# A nanobody against a putative pyridoxamine 5'-phosphate oxidase domain from Winkia

The surface covered by the binder comprised the target's N-terminal strand and the loop after it, a strand from later in the chain, and a C-terminal stretch, mixing nonpolar side chains with arginines. The target was a Winkia protein annotated as containing a putative pyridoxamine 5'-phosphate oxidase domain, and the binder was a 116-residue nanobody. All structures and binding effects described here were computed, and none was measured.

Target sequence: MSIPVPFTSLAQVLKNYNSATLITLREGGFAKVMTVDPILKGGKILVANPRQSIKQNVAANNHVTLLWQPLQRHGWTLIVDGYGTIVADLLEIQMHSGMLHRPRAHGDGPAATVY

Starting nanobody: QVQLVESGGGLVQPGGRLRLSCAASGFTFSELFMQWYRQSPGTERELVAAIDDEDGDTDYGDSVKGRFTISRDNAKTTVYLEMNSLKPEDTATYYCSAFAEGTFYWGRGTQVTVSS

Folding the sequences together gives this model.
Amino acid sequence: MSIPVPFTSLAQVLKNYNSATLITLREGGFAKVMTVDPILKGGKILVANPRQSIKQNVAANNHVTLLWQPLQRHGWTLIVDGYGTIVADLLEIQMHSGMLHRPRAHGDGPAATVY
Amino acid sequence: QVQLVESGGGLVQPGGRLRLSCAASGFTFSELFMQWYRQSPGTERELVAAIDDEDGDTDYGDSVKGRFTISRDNAKTTVYLEMNSLKPEDTATYYCSAFAEGTFYWGRGTQVTVSS
């Protein structure tokens, strides 16, 4: 089950989540996967102090994914695909799409709340 | 030329029923994520029901679960909301929403009023 989430709802949706997983694309290998604490500001998602490997990945391919795991059993995973830009010591992410996702087997979990 | 047009709203007594329709045009309809949202004056818009693109899985807001049913007819490019056991709290403008390729599309809304 997938439910799209508009950017204007993202701040409200994120109240039900903690840290995110940032996924960036490495050339010729596995994805780079790490925990981050993004904030919303100025119509963008911001990640402070990205490591050099993240800067290199984003410079080569600006497609990034943020993933927030549910805090409740069989809750919704929030998945945000976006375009990354490095500005000084910030990774700025312009959201392309946001989705709440869970497999059908998790249908006994809490309902999605999107404003 | 993408369009969503809601219909079927109106005035109904508590305990009554309504069926909302949303006709979609200018899309590859089978690939759409379709939703119903509602908004009352002075409140935030809220998700009421969702139906995903391929396997037709559905989800509902807690306040409408068991009373409302979302469905889609791909041949008619239409999504429906069957509304049963209506309450005064269901009074709102109901908006059809479609999501495709990173973009949300919204209808103009249809008014539902539940009043004695």

Residues are numbered sequentially along each chain, not by an antibody scheme. Each step edited the best design so far and was compared with it.

## Along the target's N-terminal strand

Step 1 made the edit D52→G in the binder's CDR2, where the aspartate had rested against target M1. Predicted binding was reduced, and the edit was dropped. The variant could not be placed with confidence, so its contacts were unknown. Glycine lacks a side chain and loosens the backbone, either of which may have cost the loop its fit against the target's N-terminus.

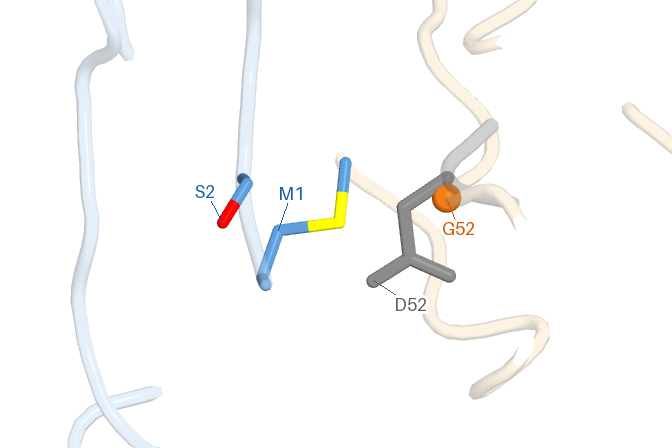
D52→G beside target M1 and S2, with the old side chain in gray, the new residue in orange and the target's residues in blue. Each close-up shows one of several predicted models, with close polar atoms joined by dashes; the text follows the consensus of the predictions, so the two can differ.

Step 2 introduced F33→H in CDR1, replacing a ring that lay against target S2, P4 and M99. The variant was inferior by the score and was not kept. Histidine still reached P4 and M99 but no longer S2. Its smaller, more polar ring probably covered this largely nonpolar patch less well.

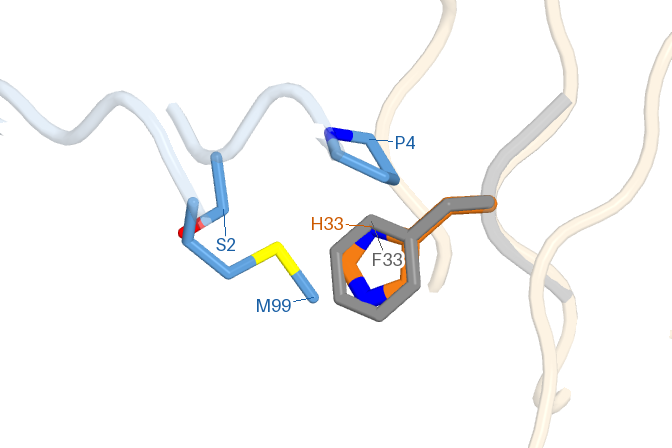
F33→H with target S2, P4 and M99.

In step 3, F104→K replaced a CDR3 phenylalanine that had spanned target P4, V5 and P6. The edit was predicted to destabilize the complex severely and was discarded. No reliable binding arrangement emerged. Proline and valine offer nonpolar surfaces that suit an aromatic face, and a flexible, charged lysine was likely a poor substitute.

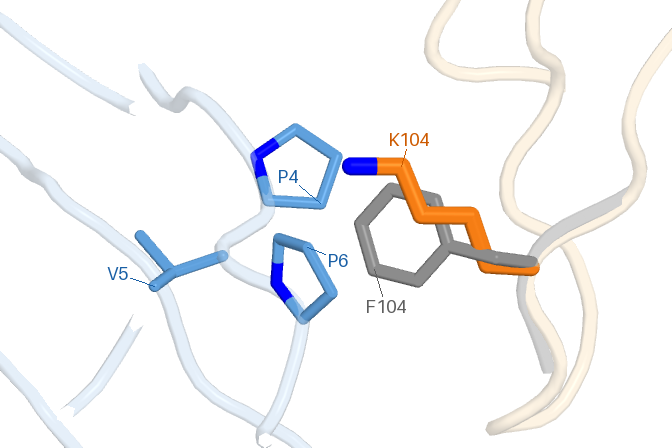
F104→K, overlaid on the earlier design's pose, with target P4, V5 and P6.

Step 4 tested F99→Y in CDR3, where the phenylalanine had touched target P4, S97 and M99. This edit was predicted to be beneficial, and the variant became the best design so far. Tyrosine stayed on P4 and M99, while the S97 contact lapsed. Keeping the ring presumably preserved the nonpolar fit, but the added hydroxyl had no identified partner on the target, and the contacts did not explain the gain.

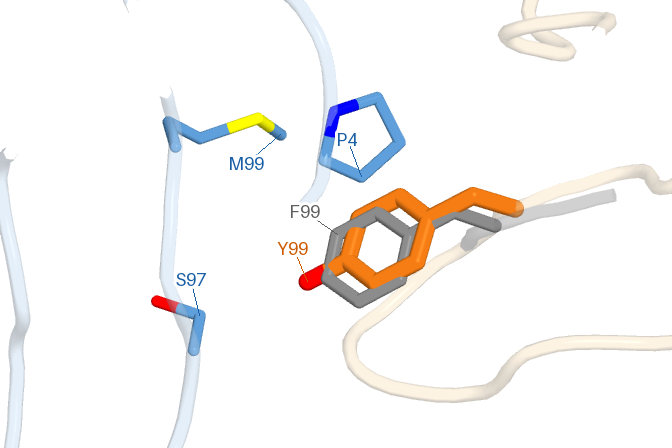
F99→Y with target P4, S97 and M99.

## CDR2 at target M1 and CDR3 near target H96

Step 5 lengthened a binder side chain by one carbon with D52→E. In the design carrying Y99, the aspartate both touched target M1 and formed a hydrogen bond to the backbone of target S2. The edit was predicted to diminish binding, and D52 was retained. Glutamate made the same two contacts. Elsewhere, binder D57 packed against target R104, but binder D59 lost its hydrogen bond to the backbone of target A112. The longer side chain may have reached S2 only by shifting the rest of CDR2.

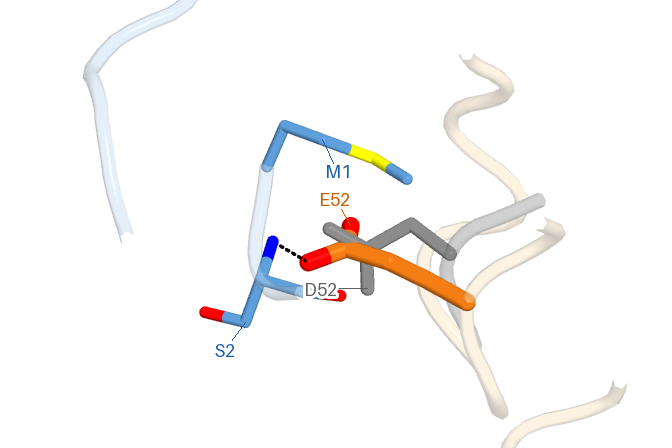
D52→E with target M1 and S2.

The edit in step 6 was T58→L, at a CDR2 position that only grazed target M1. Predicted binding was sharply reduced, so the threonine stayed. Leucine was just as peripheral. Binder D59 gained a contact with target I3, and framework E46 lost one with target Y115. These shifts did not readily account for so large a penalty. Threonine favors strand conformations and may have been supporting the nanobody's own structure.

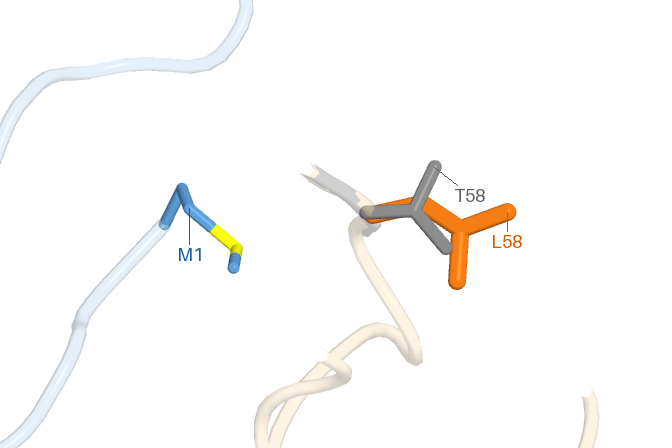
T58→L with target M1.

Step 7 made the edit G102→P in CDR3, where the glycine had only marginal contact with target H96. The variant was superior by the score and was carried forward. The proline ring lay against H96, and neighboring binder E101 now formed a hydrogen bond to H96 and touched target S97. Binder D59 also reached target I3. Proline restricts the backbone, so it may have held CDR3 in a shape suited to this strand while adding contact surface of its own.

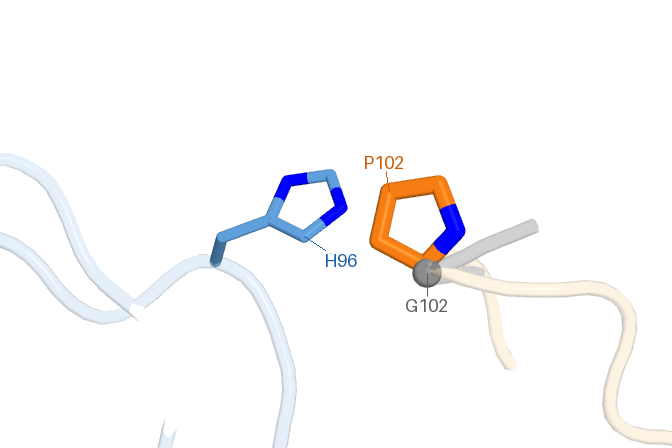
G102→P with target H96.

Step 8 placed an aromatic ring in CDR2 with D52→Y, removing the aspartate that contacted target M1 and the S2 backbone. This was predicted to be strongly deleterious and was rejected. The model gave no dependable placement for the variant. A bulky ring probably could not fit where the short carboxylate had met the target's main chain.

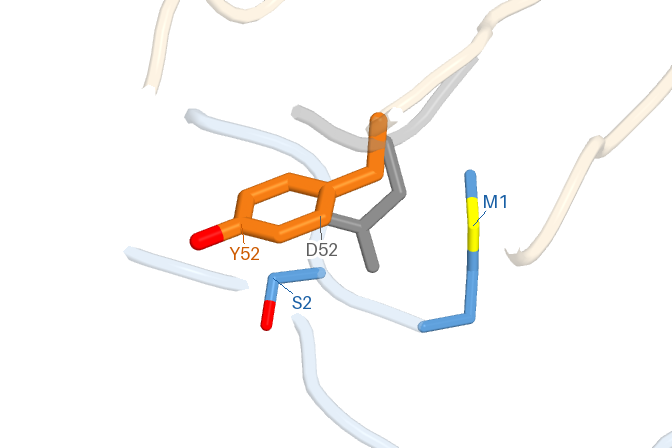
D52→Y, overlaid on the earlier design's pose, with target M1 and S2.

In step 9, Y99→G removed the binder ring that covered target P4 and M99. The variant was far inferior by the score, and Y99 was kept. Glycine scarcely reached P4, and three other contacts disappeared: binder Q35 with target P4, binder D59 with target I3, and the hydrogen bond from binder E101 to target H96. The ring thus appeared both to fill space and to help position its neighbors.

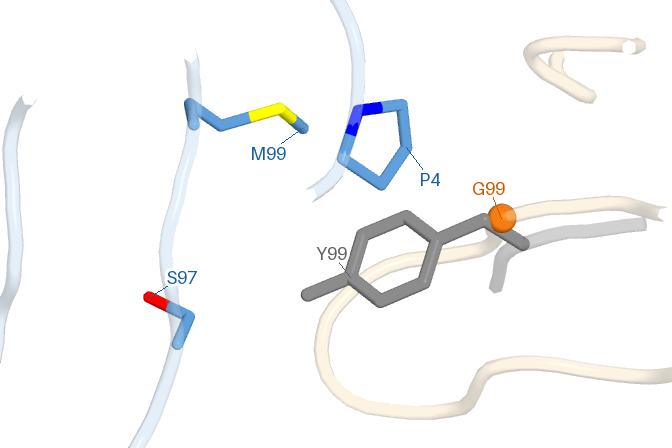
Y99→G with target P4, S97 and M99.

Step 10 tried the branched, nonpolar edit D52→I in place of the binder's contact with target M1 and its hydrogen bond to S2. It was predicted to diminish binding greatly and was not adopted. The position of this variant on the target was uncertain. Although isoleucine might seem a good neighbor for methionine, its side chain cannot accept a hydrogen bond, and its branching may have crowded the loop.

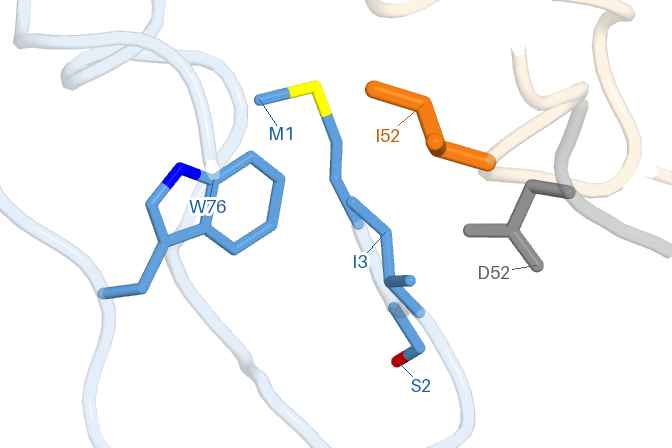
D52→I with target M1, S2, I3 and W76.

## The target's arginines and the adjoining strands

Step 11 reversed a charge in CDR2 with D57→K. The aspartate had touched target M1 and formed a salt bridge with target R104. The edit was predicted to destabilize the complex, and D57 remained. Lysine kept the M1 contact but put a positive charge near the arginine. Trading attraction for repulsion likely outweighed a new contact between binder E101 and target H96.

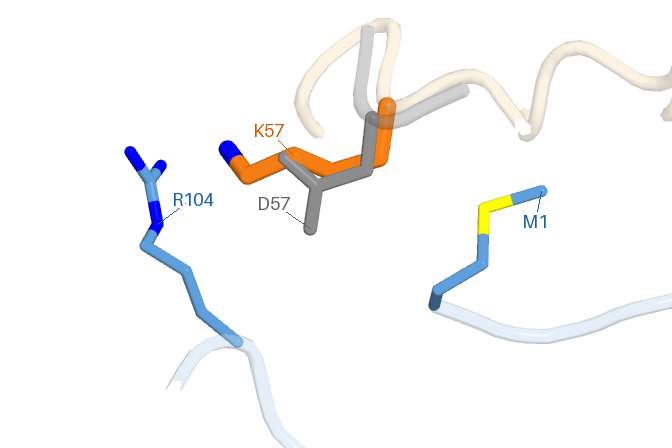
D57→K with target M1 and R104.

Step 12 exchanged the binder ring on target P4 and M99 for an aliphatic side chain through Y99→I. Predicted binding was reduced, and the edit was set aside. Isoleucine touched P4 but not M99. Binder Q35 traded its packing on P4 for a hydrogen bond to that residue's backbone, and binder P102 reached target S97. However, binder L47 lost target I3, and binder E101 lost its hydrogen bond to target H96. The milder penalty than with glycine suggested that nonpolar bulk helped, but that spanning P4 and M99 took a ring's reach.

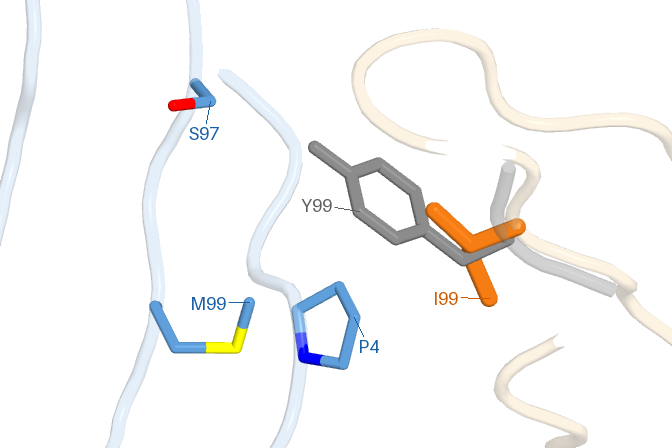
Y99→I with target P4, S97 and M99.

Step 13 combined D52→L and E101→Y. Binder D52 had contacted target M1 and the S2 backbone, while binder E101 had a hydrogen bond to target H96 and touched S97. Together the edits were predicted to be highly deleterious, and neither was kept. No trustworthy model of the complex resulted. The earlier substitutions at position 52 made leucine a plausible cause, but the effect of E101→Y could not be separated from it.

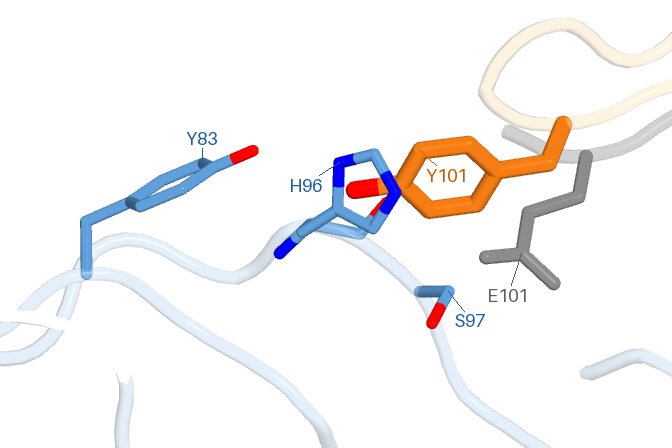
E101→Y, overlaid on the earlier design's pose, with target Y83, H96 and S97.

Step 14 paired F33→Y with D55→S. Binder F33 had covered target S2, P4 and M99, and binder D55 in CDR2 had formed a salt bridge with target R104. The pair was predicted to boost binding, and both edits entered the best design so far. Tyrosine kept all three contacts, unlike the earlier histidine, whereas serine only brushed R104. The D55 salt bridge was therefore dispensable in this combination, perhaps because binder D57 also paired with that arginine. The contacts did not explain the gain, and neither edit could be credited alone.

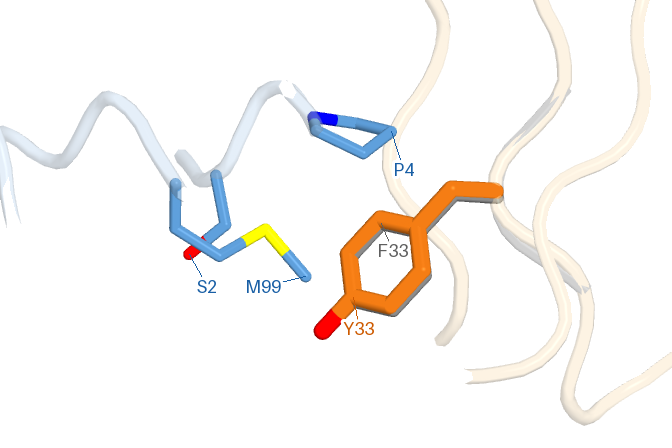
F33→Y with target S2, P4 and M99.

Step 15 made the edit D53→P at a CDR2 position with no persistent target contact. Predicted binding was improved, and the proline was carried forward. It made no lasting contact either, but binder D52 regained its hydrogen bond to the target S2 backbone, which the preceding design had lacked. The backbone of binder S55 also formed a hydrogen bond to target R104. The benefit was probably indirect, with proline settling the loop so that its neighbors could engage.

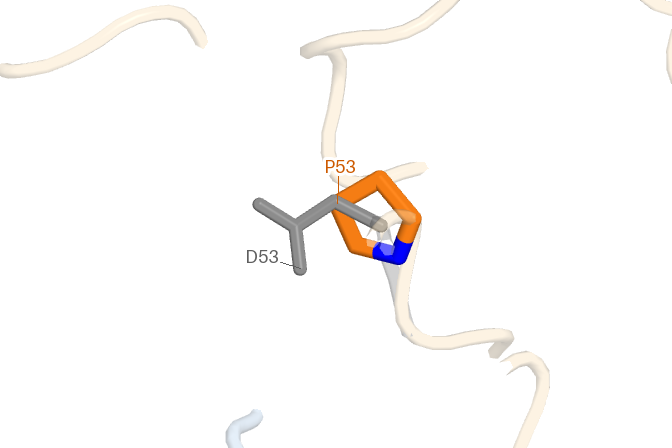
D53→P, with no target residue near enough to be drawn.

Step 16 introduced D59→Y in CDR2. The aspartate had touched target M1, I3 and W76, formed a salt bridge with target R102, and made a hydrogen bond to the backbone of target A112. The variant was inferior by the score, and D59 was retained. Tyrosine kept the three packing contacts and the hydrogen bond and added packing on A111 and A112, but the salt bridge was gone. Binder E46 also lost target Y115, and binder A50 lost target I3. The extra nonpolar contact apparently did not repay these losses.

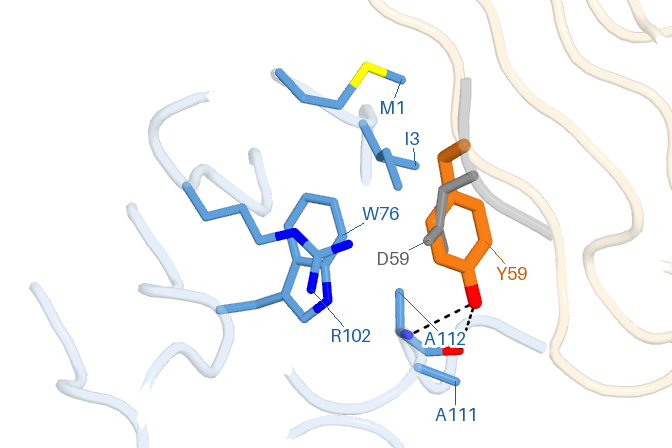
D59→Y with target M1, I3, W76, R102, A111 and A112.

## The complete interface

The best design overall came from step 15 and carried F33→Y, D53→P, D55→S, F99→Y and G102→P. It was far superior to the starting nanobody by the score, and its interface was modelled with confidence.

Final nanobody: QVQLVESGGGLVQPGGRLRLSCAASGFTFSELYMQWYRQSPGTERELVAAIDPESGDTDYGDSVKGRFTISRDNAKTTVYLEMNSLKPEDTATYYCSAYAEPTFYWGRGTQVTVSS

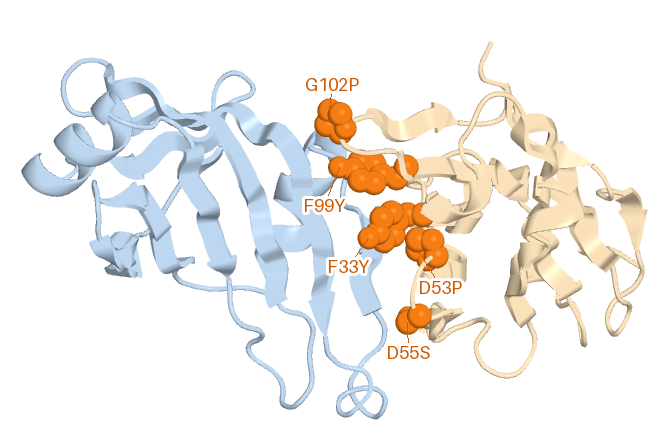
The whole final complex, with the target in pale blue, the binder in pale orange and the side chains that differ from the start as orange spheres.

## What this target wants from a binder

The predictions favored aromatic rings around target P4. Binder Y33 and Y99 each bridged P4 and M99, and binder F104 covered P4, V5 and P6. Histidine at 33, glycine or isoleucine at 99, and lysine at 104 were all disfavored.

In CDR2, the predictions favored aspartate at binder position 52, against target M1 and the S2 backbone, and no replacement tested matched it. They also favored acidic side chains at binder positions 57 and 59, facing target R104 and R102, respectively. Serine was accommodated at 55 when paired with Y33. Proline was preferred at binder positions 53 and 102, probably for its effect on loop shape, with P102 and E101 meeting target H96. Framework Y37, E44, E46 and L47 held target V114 and Y115, including a main-chain hydrogen bond from L47 to V114, although these positions were never varied.

The predictions argued against bulky or nonpolar side chains at binder position 52, a positive charge facing target R104, exchanging the salt bridge to target R102 for more packing, and leucine in place of binder T58, despite that residue's minimal contact with the target.